A binder for this site on the DUF721 domain-containing protein from Brachymonas had to meet two kinds of chemistry at once: a nonpolar, leucine-rich helical face, and neighbouring strands and loops where exposed backbone lay among basic side chains. All structures and changes in binding described here were computed, and none was measured.

The target sequence: MQRRHQAIRLEQAAQEAPVLGTLMQRLRHAQDCGRCITPLIPPMLRAHITFGVVEDGEWCLIVSGNAVAAKARQLLPIWLKQLKTQGFEVQHIRLRMKGSLQT

The starting design, an 81-residue minibinder and the first parent sequence: SPAAEAAYRQILMAIKALLEIMAPQDPENREKYEELLKELEAGDDPEPILERGMEIADPEMAKQFRQIYDILQRHRRALAQ

In silico complex, binder last:
């Protein structure tokens, strides 16, 4: 009984490790991208932007309010240029409104 | 077992990383995330920490808390056998 529980736990741990590793890598990549462009974000906007994850070269930023979205949209080319200059694999930045369930 | 211990440690590291990302990025809720981070570092149960993270974060980031929560639940079910 003890040996059987150990075998089940080992199999379970092995199945979870790749999934969790992928998640952690995505979170760290998003953090690094955020750190890269933060100096280029006007301080008044910084409090209203949450960095999402990067999927398939698209980085999602969550913004609060239409005014923030409009200003951030004007700055996207500058942020994207910085990311590419620093070697990040981000092709596009997508803005999403805070509280939105989808695009 | 070493694999089970490693898996649990990875879960805790993922929670910590996510909370560290959220606190500076969501200033309206910064103190809430920082409180959760302190609880995690004190060794408190990660399950209620994840549940509160899911309630605080917007839907896009709440998905990340939920994914870790589901992994923790599977880990705990395996240990309860």
């Amino acid at each position: 009984m003890q040996r059987r529980h150990q075998a089940i736990r080992l199999e379970q741990a092995a199945q979870e490790a790749p999934v969790l590793g992928t998640l952690m890598q995505r979170l760290r990549h998003a953090q690094d991208c955020g750190r890269c462009i933060t100096p280029l974000i006007p301080p008044m906007l910084r409090a209203h932007i949450t960095f999402g994850v990067v999927e398939d070269g698209e980085w999602c930023l969550i913004v609060s309010g239409n005014a923030v979205a409009a200003k951030a949209r004007q700055l996207l080319p500058i942020w994207l240029k910085q990311l590419k200059t620093q070697g990040f694999e981000v092709q596009h930045i997508r803005l999403r409104m805070k509280g939105s369930l989808q695009t | 077992s070493p694999a089970a211990e490693a898996a649990y440690r990875q879960i805790l590291m993922a929670i910590k990383a996510l909370l560290e990302i959220m606190a500076p990025q969501d200033p309206e809720n910064r103190e809430k995330y920082e409180e959760l981070l302190k609880e995690l570092e004190a060794g408190d149960d990660p399950e209620p920490i994840l549940e509160r993270g899911m309630e605080i974060a917007d839907p896009e980031m709440a998905k990340q808390f939920r994914q870790i929560y589901d992994i923790l639940q599977r880990h705990r079910r395996a240990l309860a056998q």

The first mutant carried P24S, near the end of binder helix 1, where proline had made no lasting contact with the target. It was predicted to bind far better and became the parent sequence. The serine hydrogen-bonded to target Q31 and, through its backbone, to target R46, while binder Q25 formed a backbone-to-backbone bond with target F51. Proline lacks an amide hydrogen and restricts the chain, so replacing it probably let the helix end settle against the target.

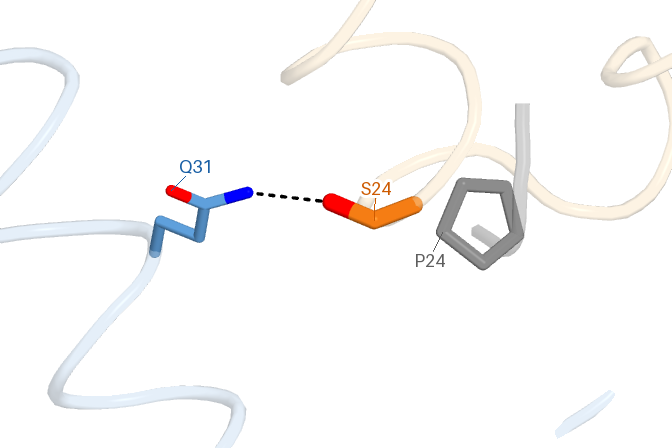
P24S is shown with the old side chain in gray, the new one in orange and target Q31 in blue. The close-ups each come from a single predicted structure, whose polar contacts are dashed; the text goes by what most predictions agree on, which may be fewer bonds.

I11G and D26E came together. In helix 1, I11 had only grazed target L20, whereas D26, in the following loop, had lain against target T50 and hydrogen-bonded to it. The pair was predicted to be very damaging. Glutamate scarcely reached T50, and binder S24 and Q25 lost their contacts with target Q31. The longer acid may have fitted poorly, and glycine may have destabilized the helix, but the effects could not be separated.

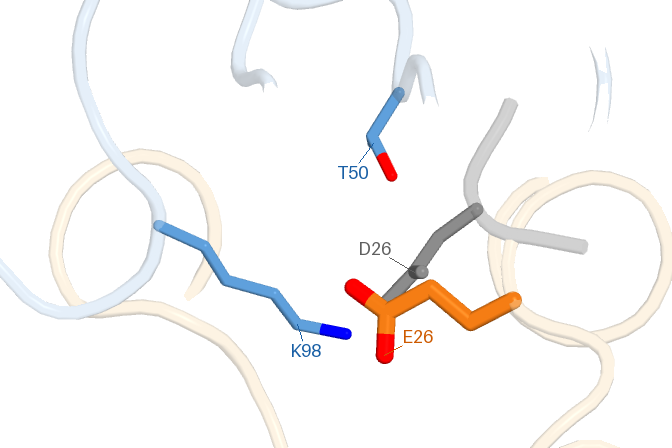
D26E is shown with target T50 and K98.

Q10I replaced a helix 1 glutamine that brushed target A17 and L20. The mutation was predicted to be tolerated, without gain. Isoleucine made only a glancing contact with L20, apparently burying too little surface to matter.

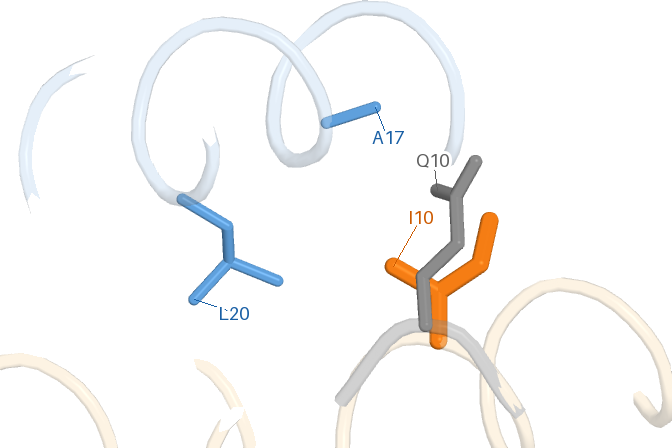
Q10I is shown beside target A17 and L20.

The next mutant combined A17W, at a helix 1 alanine just within reach of target M24 and R28, with P27D, at a loop proline resting on target R46 and A47. It was predicted to bind worse. Tryptophan did pack against M24 and R28, but aspartate kept only a trace of contact with A47, and binder S24 and Q25 let go of target Q31. Losses around the loop may have outweighed the added packing.

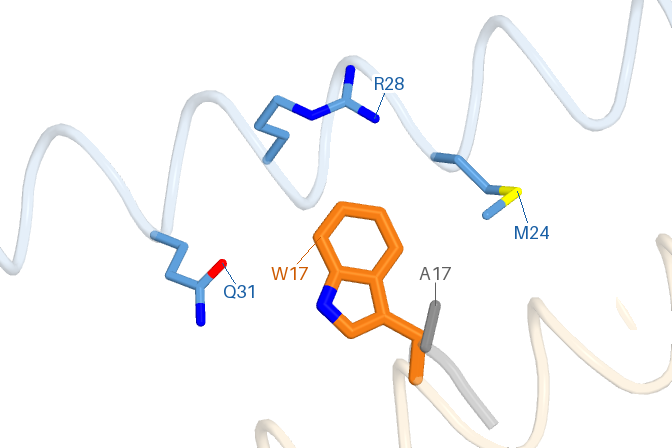
A17W is shown with target M24, R28 and Q31.

Q25A was paired with E60H. Besides its backbone bond, Q25 had packed against target Q31 and F51 and hydrogen-bonded to the backbone of target A30. E60, in helix 4, had touched target C60 and formed salt bridges with target R94 and R96. The combination was expected to help, and both mutations entered the parent sequence. Alanine retained the backbone bond and packing with F51, while histidine lay against target C60 and I62 and bonded to the backbone of target V53. Neither mutation could be credited alone, though the salt bridges seemed dispensable, as did the bond from binder S24 to Q31, which also disappeared.

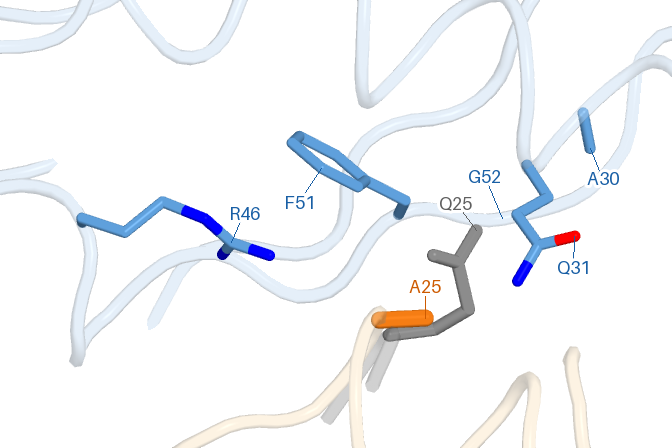
Q25A is shown among target A30, Q31, R46, F51 and G52.

L79I altered a leucine late in helix 4 that had no persistent target partner. Predicted binding stayed about the same, and isoleucine likewise remained clear of the interface.

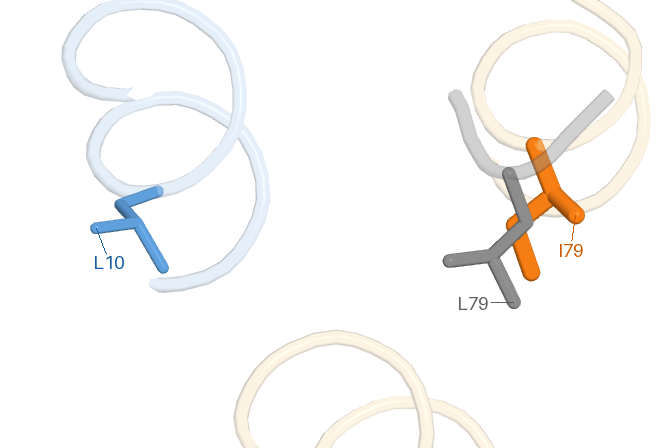
L79I is shown with target L10.

D58N and R77W changed a loop aspartate, which had touched target I62 and hydrogen-bonded to the backbone of target G99, and a helix 4 arginine with no regular contact. This mutant was predicted to bind far worse. Asparagine packed against target I62 and L101 but lacked the G99 bond, and tryptophan merely skimmed target Q12. A carboxylate is a stronger acceptor for a backbone NH than an amide is, which offered a plausible explanation without excluding a cost from tryptophan.

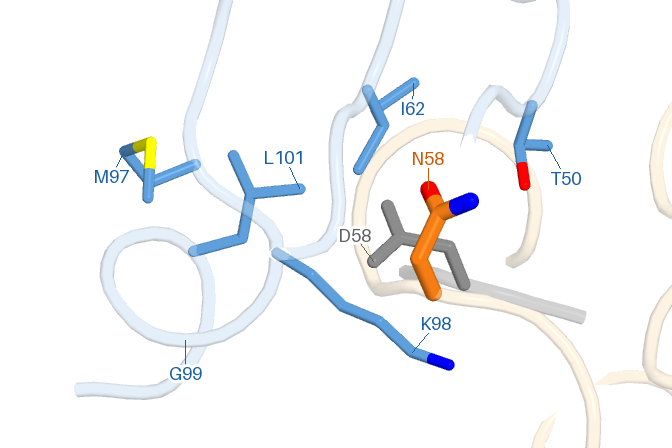
D58N is shown with target residues including I62, K98, G99 and L101.

A25G removed the methyl group from the binder alanine that sat against target F51 and bonded to its backbone. The mutation was expected to hurt. Glycine preserved the hydrogen bond but lost the packing, suggesting that the methyl supplied useful contact and perhaps also steadied the helix end.

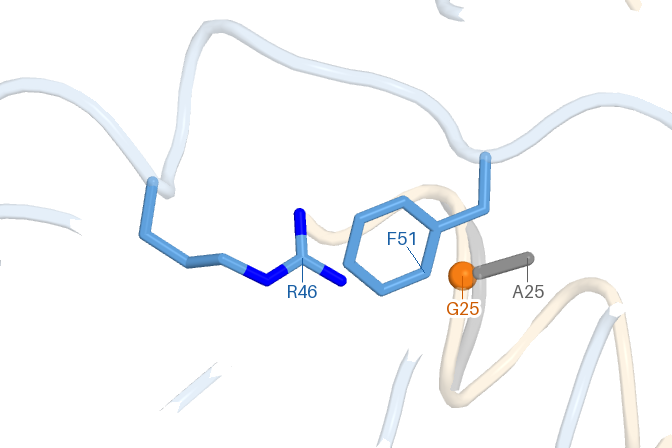
A25G is shown beside target R46 and F51.

I68V shortened a helix 4 side chain that leaned on target L23. It was predicted to be tolerated. Valine hardly reached L23, so close packing there seemed to contribute little.

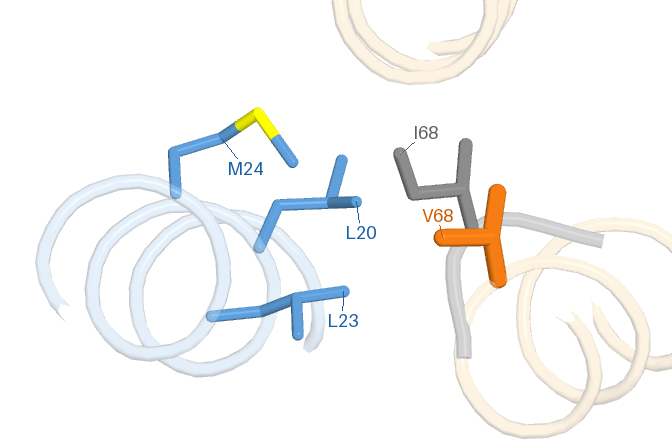
I68V is shown with target L20, L23 and M24.

H60W and I71N both fell in helix 4. The histidine had contacted target V53, C60 and I62, and the isoleucine had packed against target E16 and L20. Together they were predicted to be severely damaging. Tryptophan spread over target C60, I62, R96 and L101 but lost the V53 hydrogen bond, while asparagine kept only L20. A polar amide against leucine was a likely liability, although the bulky indole might also have contributed.

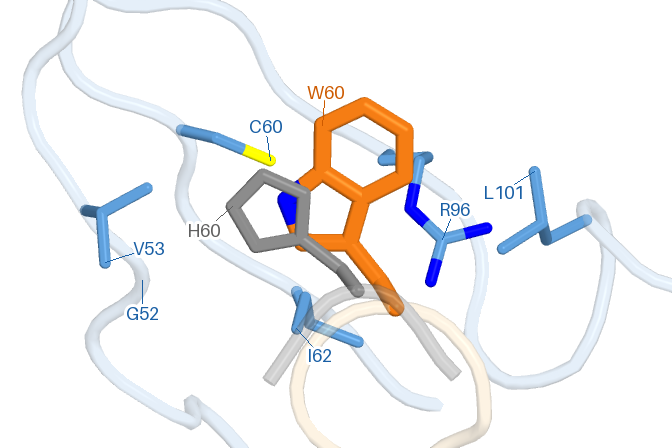
H60W is shown among target G52, V53, C60, I62, R96 and L101.

I11M and R77G replaced the binder isoleucine that grazed target L20 and the arginine that stood free of the target. The mutant was predicted to bind worse. Its contacts were essentially unchanged and did not explain the result, though glycine could have weakened helix 4.

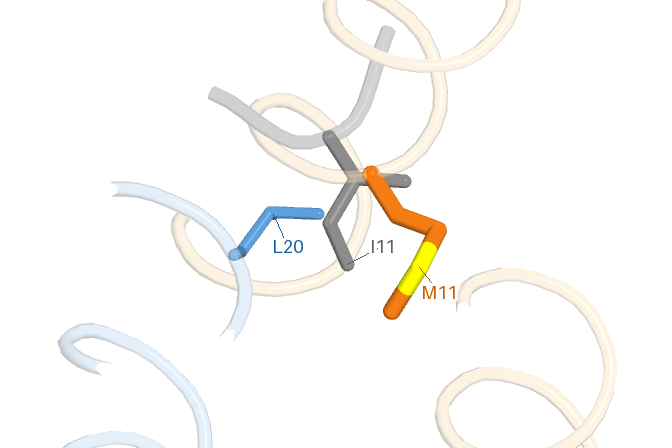
I11M is shown beside target L20.

A14K changed a helix 1 alanine seated on target M24, and the accompanying I71S changed the isoleucine lying on target E16 and L20. The pair was expected to hurt badly. Lysine packed against target L20 and M24, but serine held no stable contact. Losing the isoleucine's nonpolar surface was again a reasonable suspect, as was bringing a charge onto a hydrophobic patch.

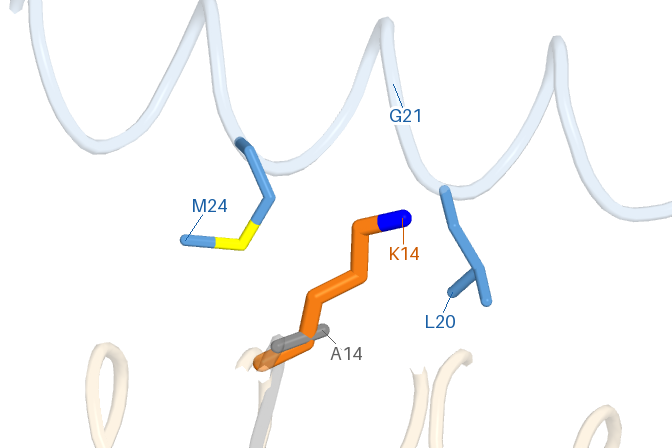
A14K is shown with target L20, G21 and M24.

I21F replaced a helix 1 isoleucine whose packing was confined to target L27. It was predicted to be advantageous and joined the parent sequence. The ring kept L27 and reached target A30, Q31 and F51, probably helping by bridging the target's helix and strand. Elsewhere, the backbone of binder A25 gained a bond to target R46, and binder H60 exchanged its bond to target V53 for one to R96.

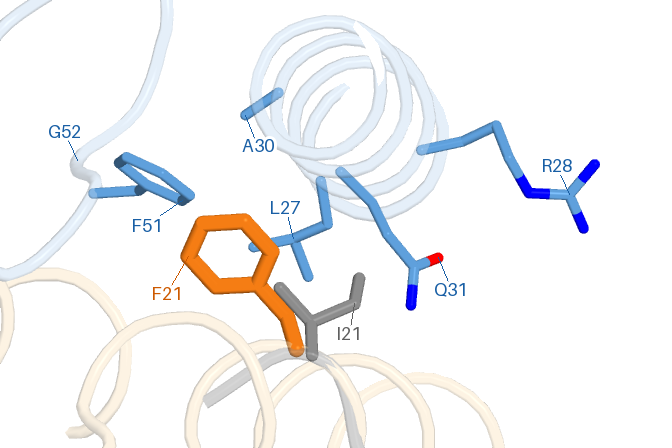
I21F is shown with target residues including L27, A30, Q31 and F51.

H60L removed a binder histidine that now packed against target I62 and R96 and hydrogen-bonded to R96 and the backbone of target S100. The mutant was predicted to bind about as well as the parent sequence. Leucine kept the packing without the hydrogen bonds, implying that they offered little net benefit.

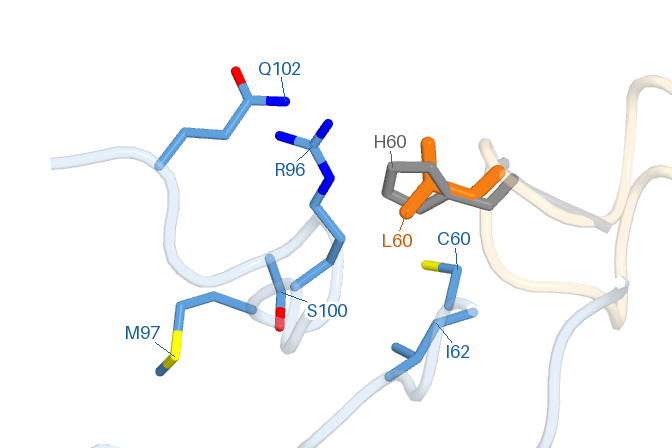
H60L is shown with target residues including I62, R96 and S100.

K63Y replaced a helix 4 lysine that had no sustained contact with the target. It was expected neither to help nor to hurt. Tyrosine found no partner either, and the loss of binder P59's contact with target L101 and binder H60's bond to target R96 apparently cost little.

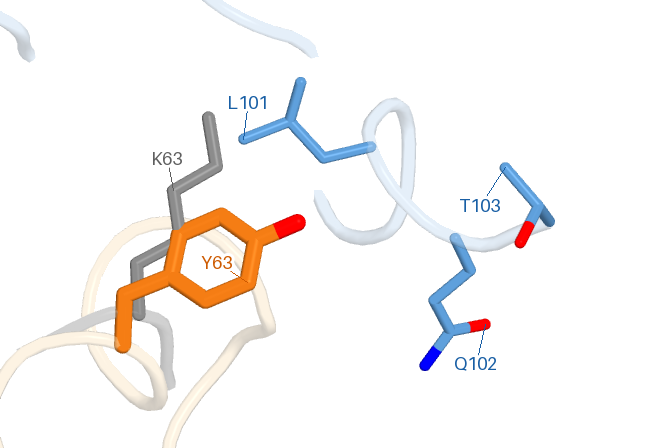
K63Y is shown with target L101, Q102 and T103.

K63E reversed the charge of the same unengaged lysine. This too was predicted to be tolerated. Glutamate stayed off the target, consistent with a position outside the interface.

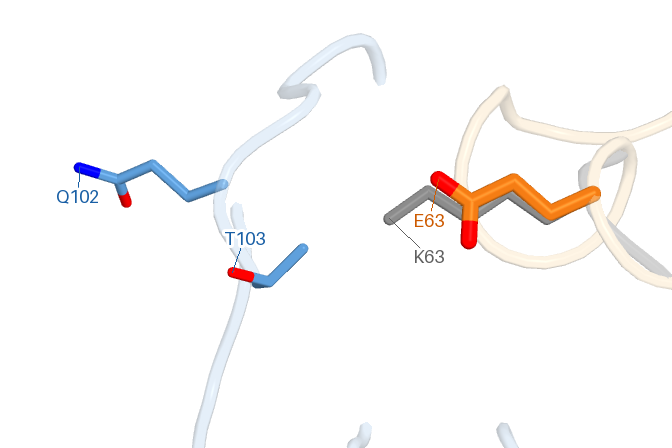
K63E is shown with target Q102 and T103.

I68V was tried again, now with F21 in the parent sequence and the isoleucine still against target L23. Once more, predicted binding was essentially unchanged. Valine drew back to a faint contact, supporting the view that the extra carbon was expendable.

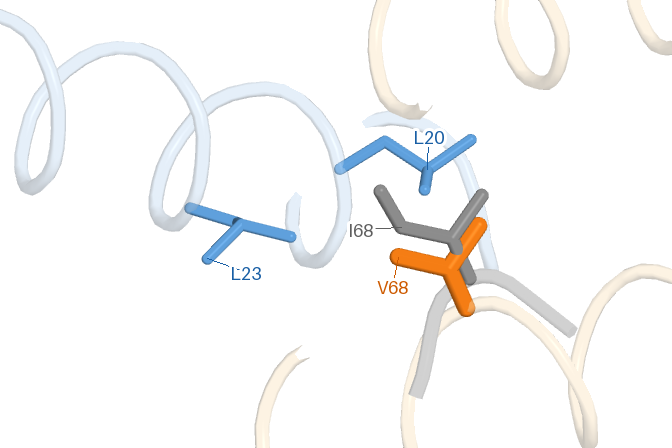
I68V is shown beside target L20 and L23.

F21W and P27W were made together. The helix 1 phenylalanine had lain against target L27, A30, Q31 and F51, and the loop proline had rested on target R46. The mutant was predicted to bind far worse. Binder W21 kept the phenylalanine's partners and extended to target G52 and V53, while binder W27 lay on target A47 instead of R46. Binder A25 lost its backbone bond to R46, and binder M61 shifted from target V53 to I62. Either indole may have crowded its neighbours out of position, and removing proline may have loosened the loop, but neither mutation was tested alone.

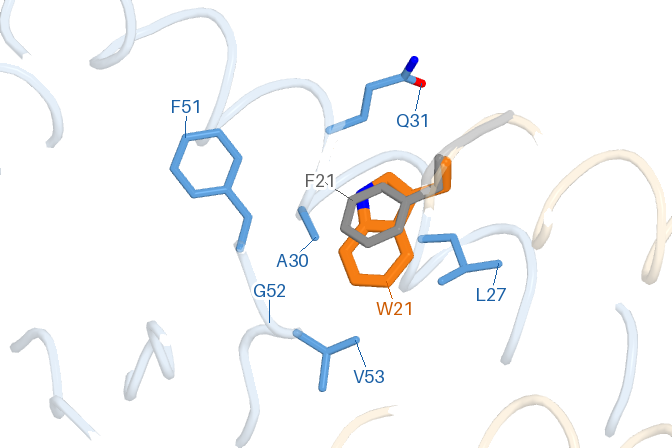
F21W is shown among target L27, A30, Q31, F51, G52 and V53.

The best design overall was the one carrying P24S, Q25A, E60H and I21F. It was predicted to bind far better than the start, with a confidently modelled interface.

Its sequence: SPAAEAAYRQILMAIKALLEFMASADPENREKYEELLKELEAGDDPEPILERGMEIADPHMAKQFRQIYDILQRHRRALAQ

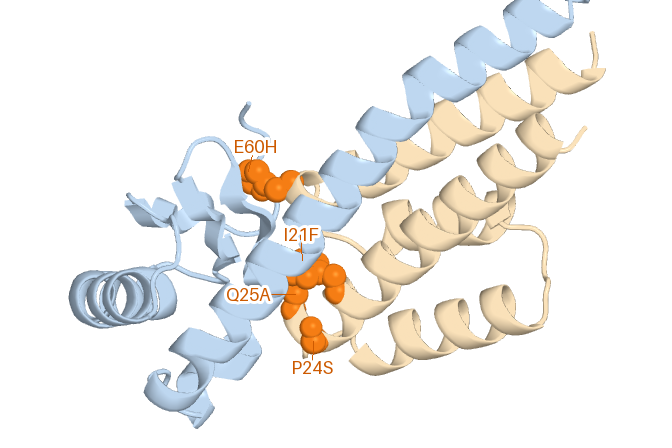
The whole final complex is shown with the target in pale blue, the binder in pale orange and the side chains that differ from the start as orange spheres.

The predictions favored a close fit at the end of binder helix 1: phenylalanine at 21 spanning target L27 to F51, serine rather than proline at 24, and alanine rather than glycine at 25, with backbone groups bonding to target R46 and F51. Along the target's helical face they favored nonpolar residues, with A14 on target M24 and I71 on target V19 and L20. In the binder loops they favored P27 and the short carboxylates of D26 and D58, bonded to target T50 and G99 respectively. These helical-face and loop preferences rested on paired mutations and were less certain. Binder position 60 accepted histidine or leucine against target I62 and R96, position 68 accepted isoleucine or valine, and the substitutions at 10, 63 and 79 made little difference. The changes to avoid, on this computed evidence, were glycine in the helices, polar or charged residues at binder positions 14 and 71, and bulky tryptophan, which appeared only in double mutants predicted to bind worse.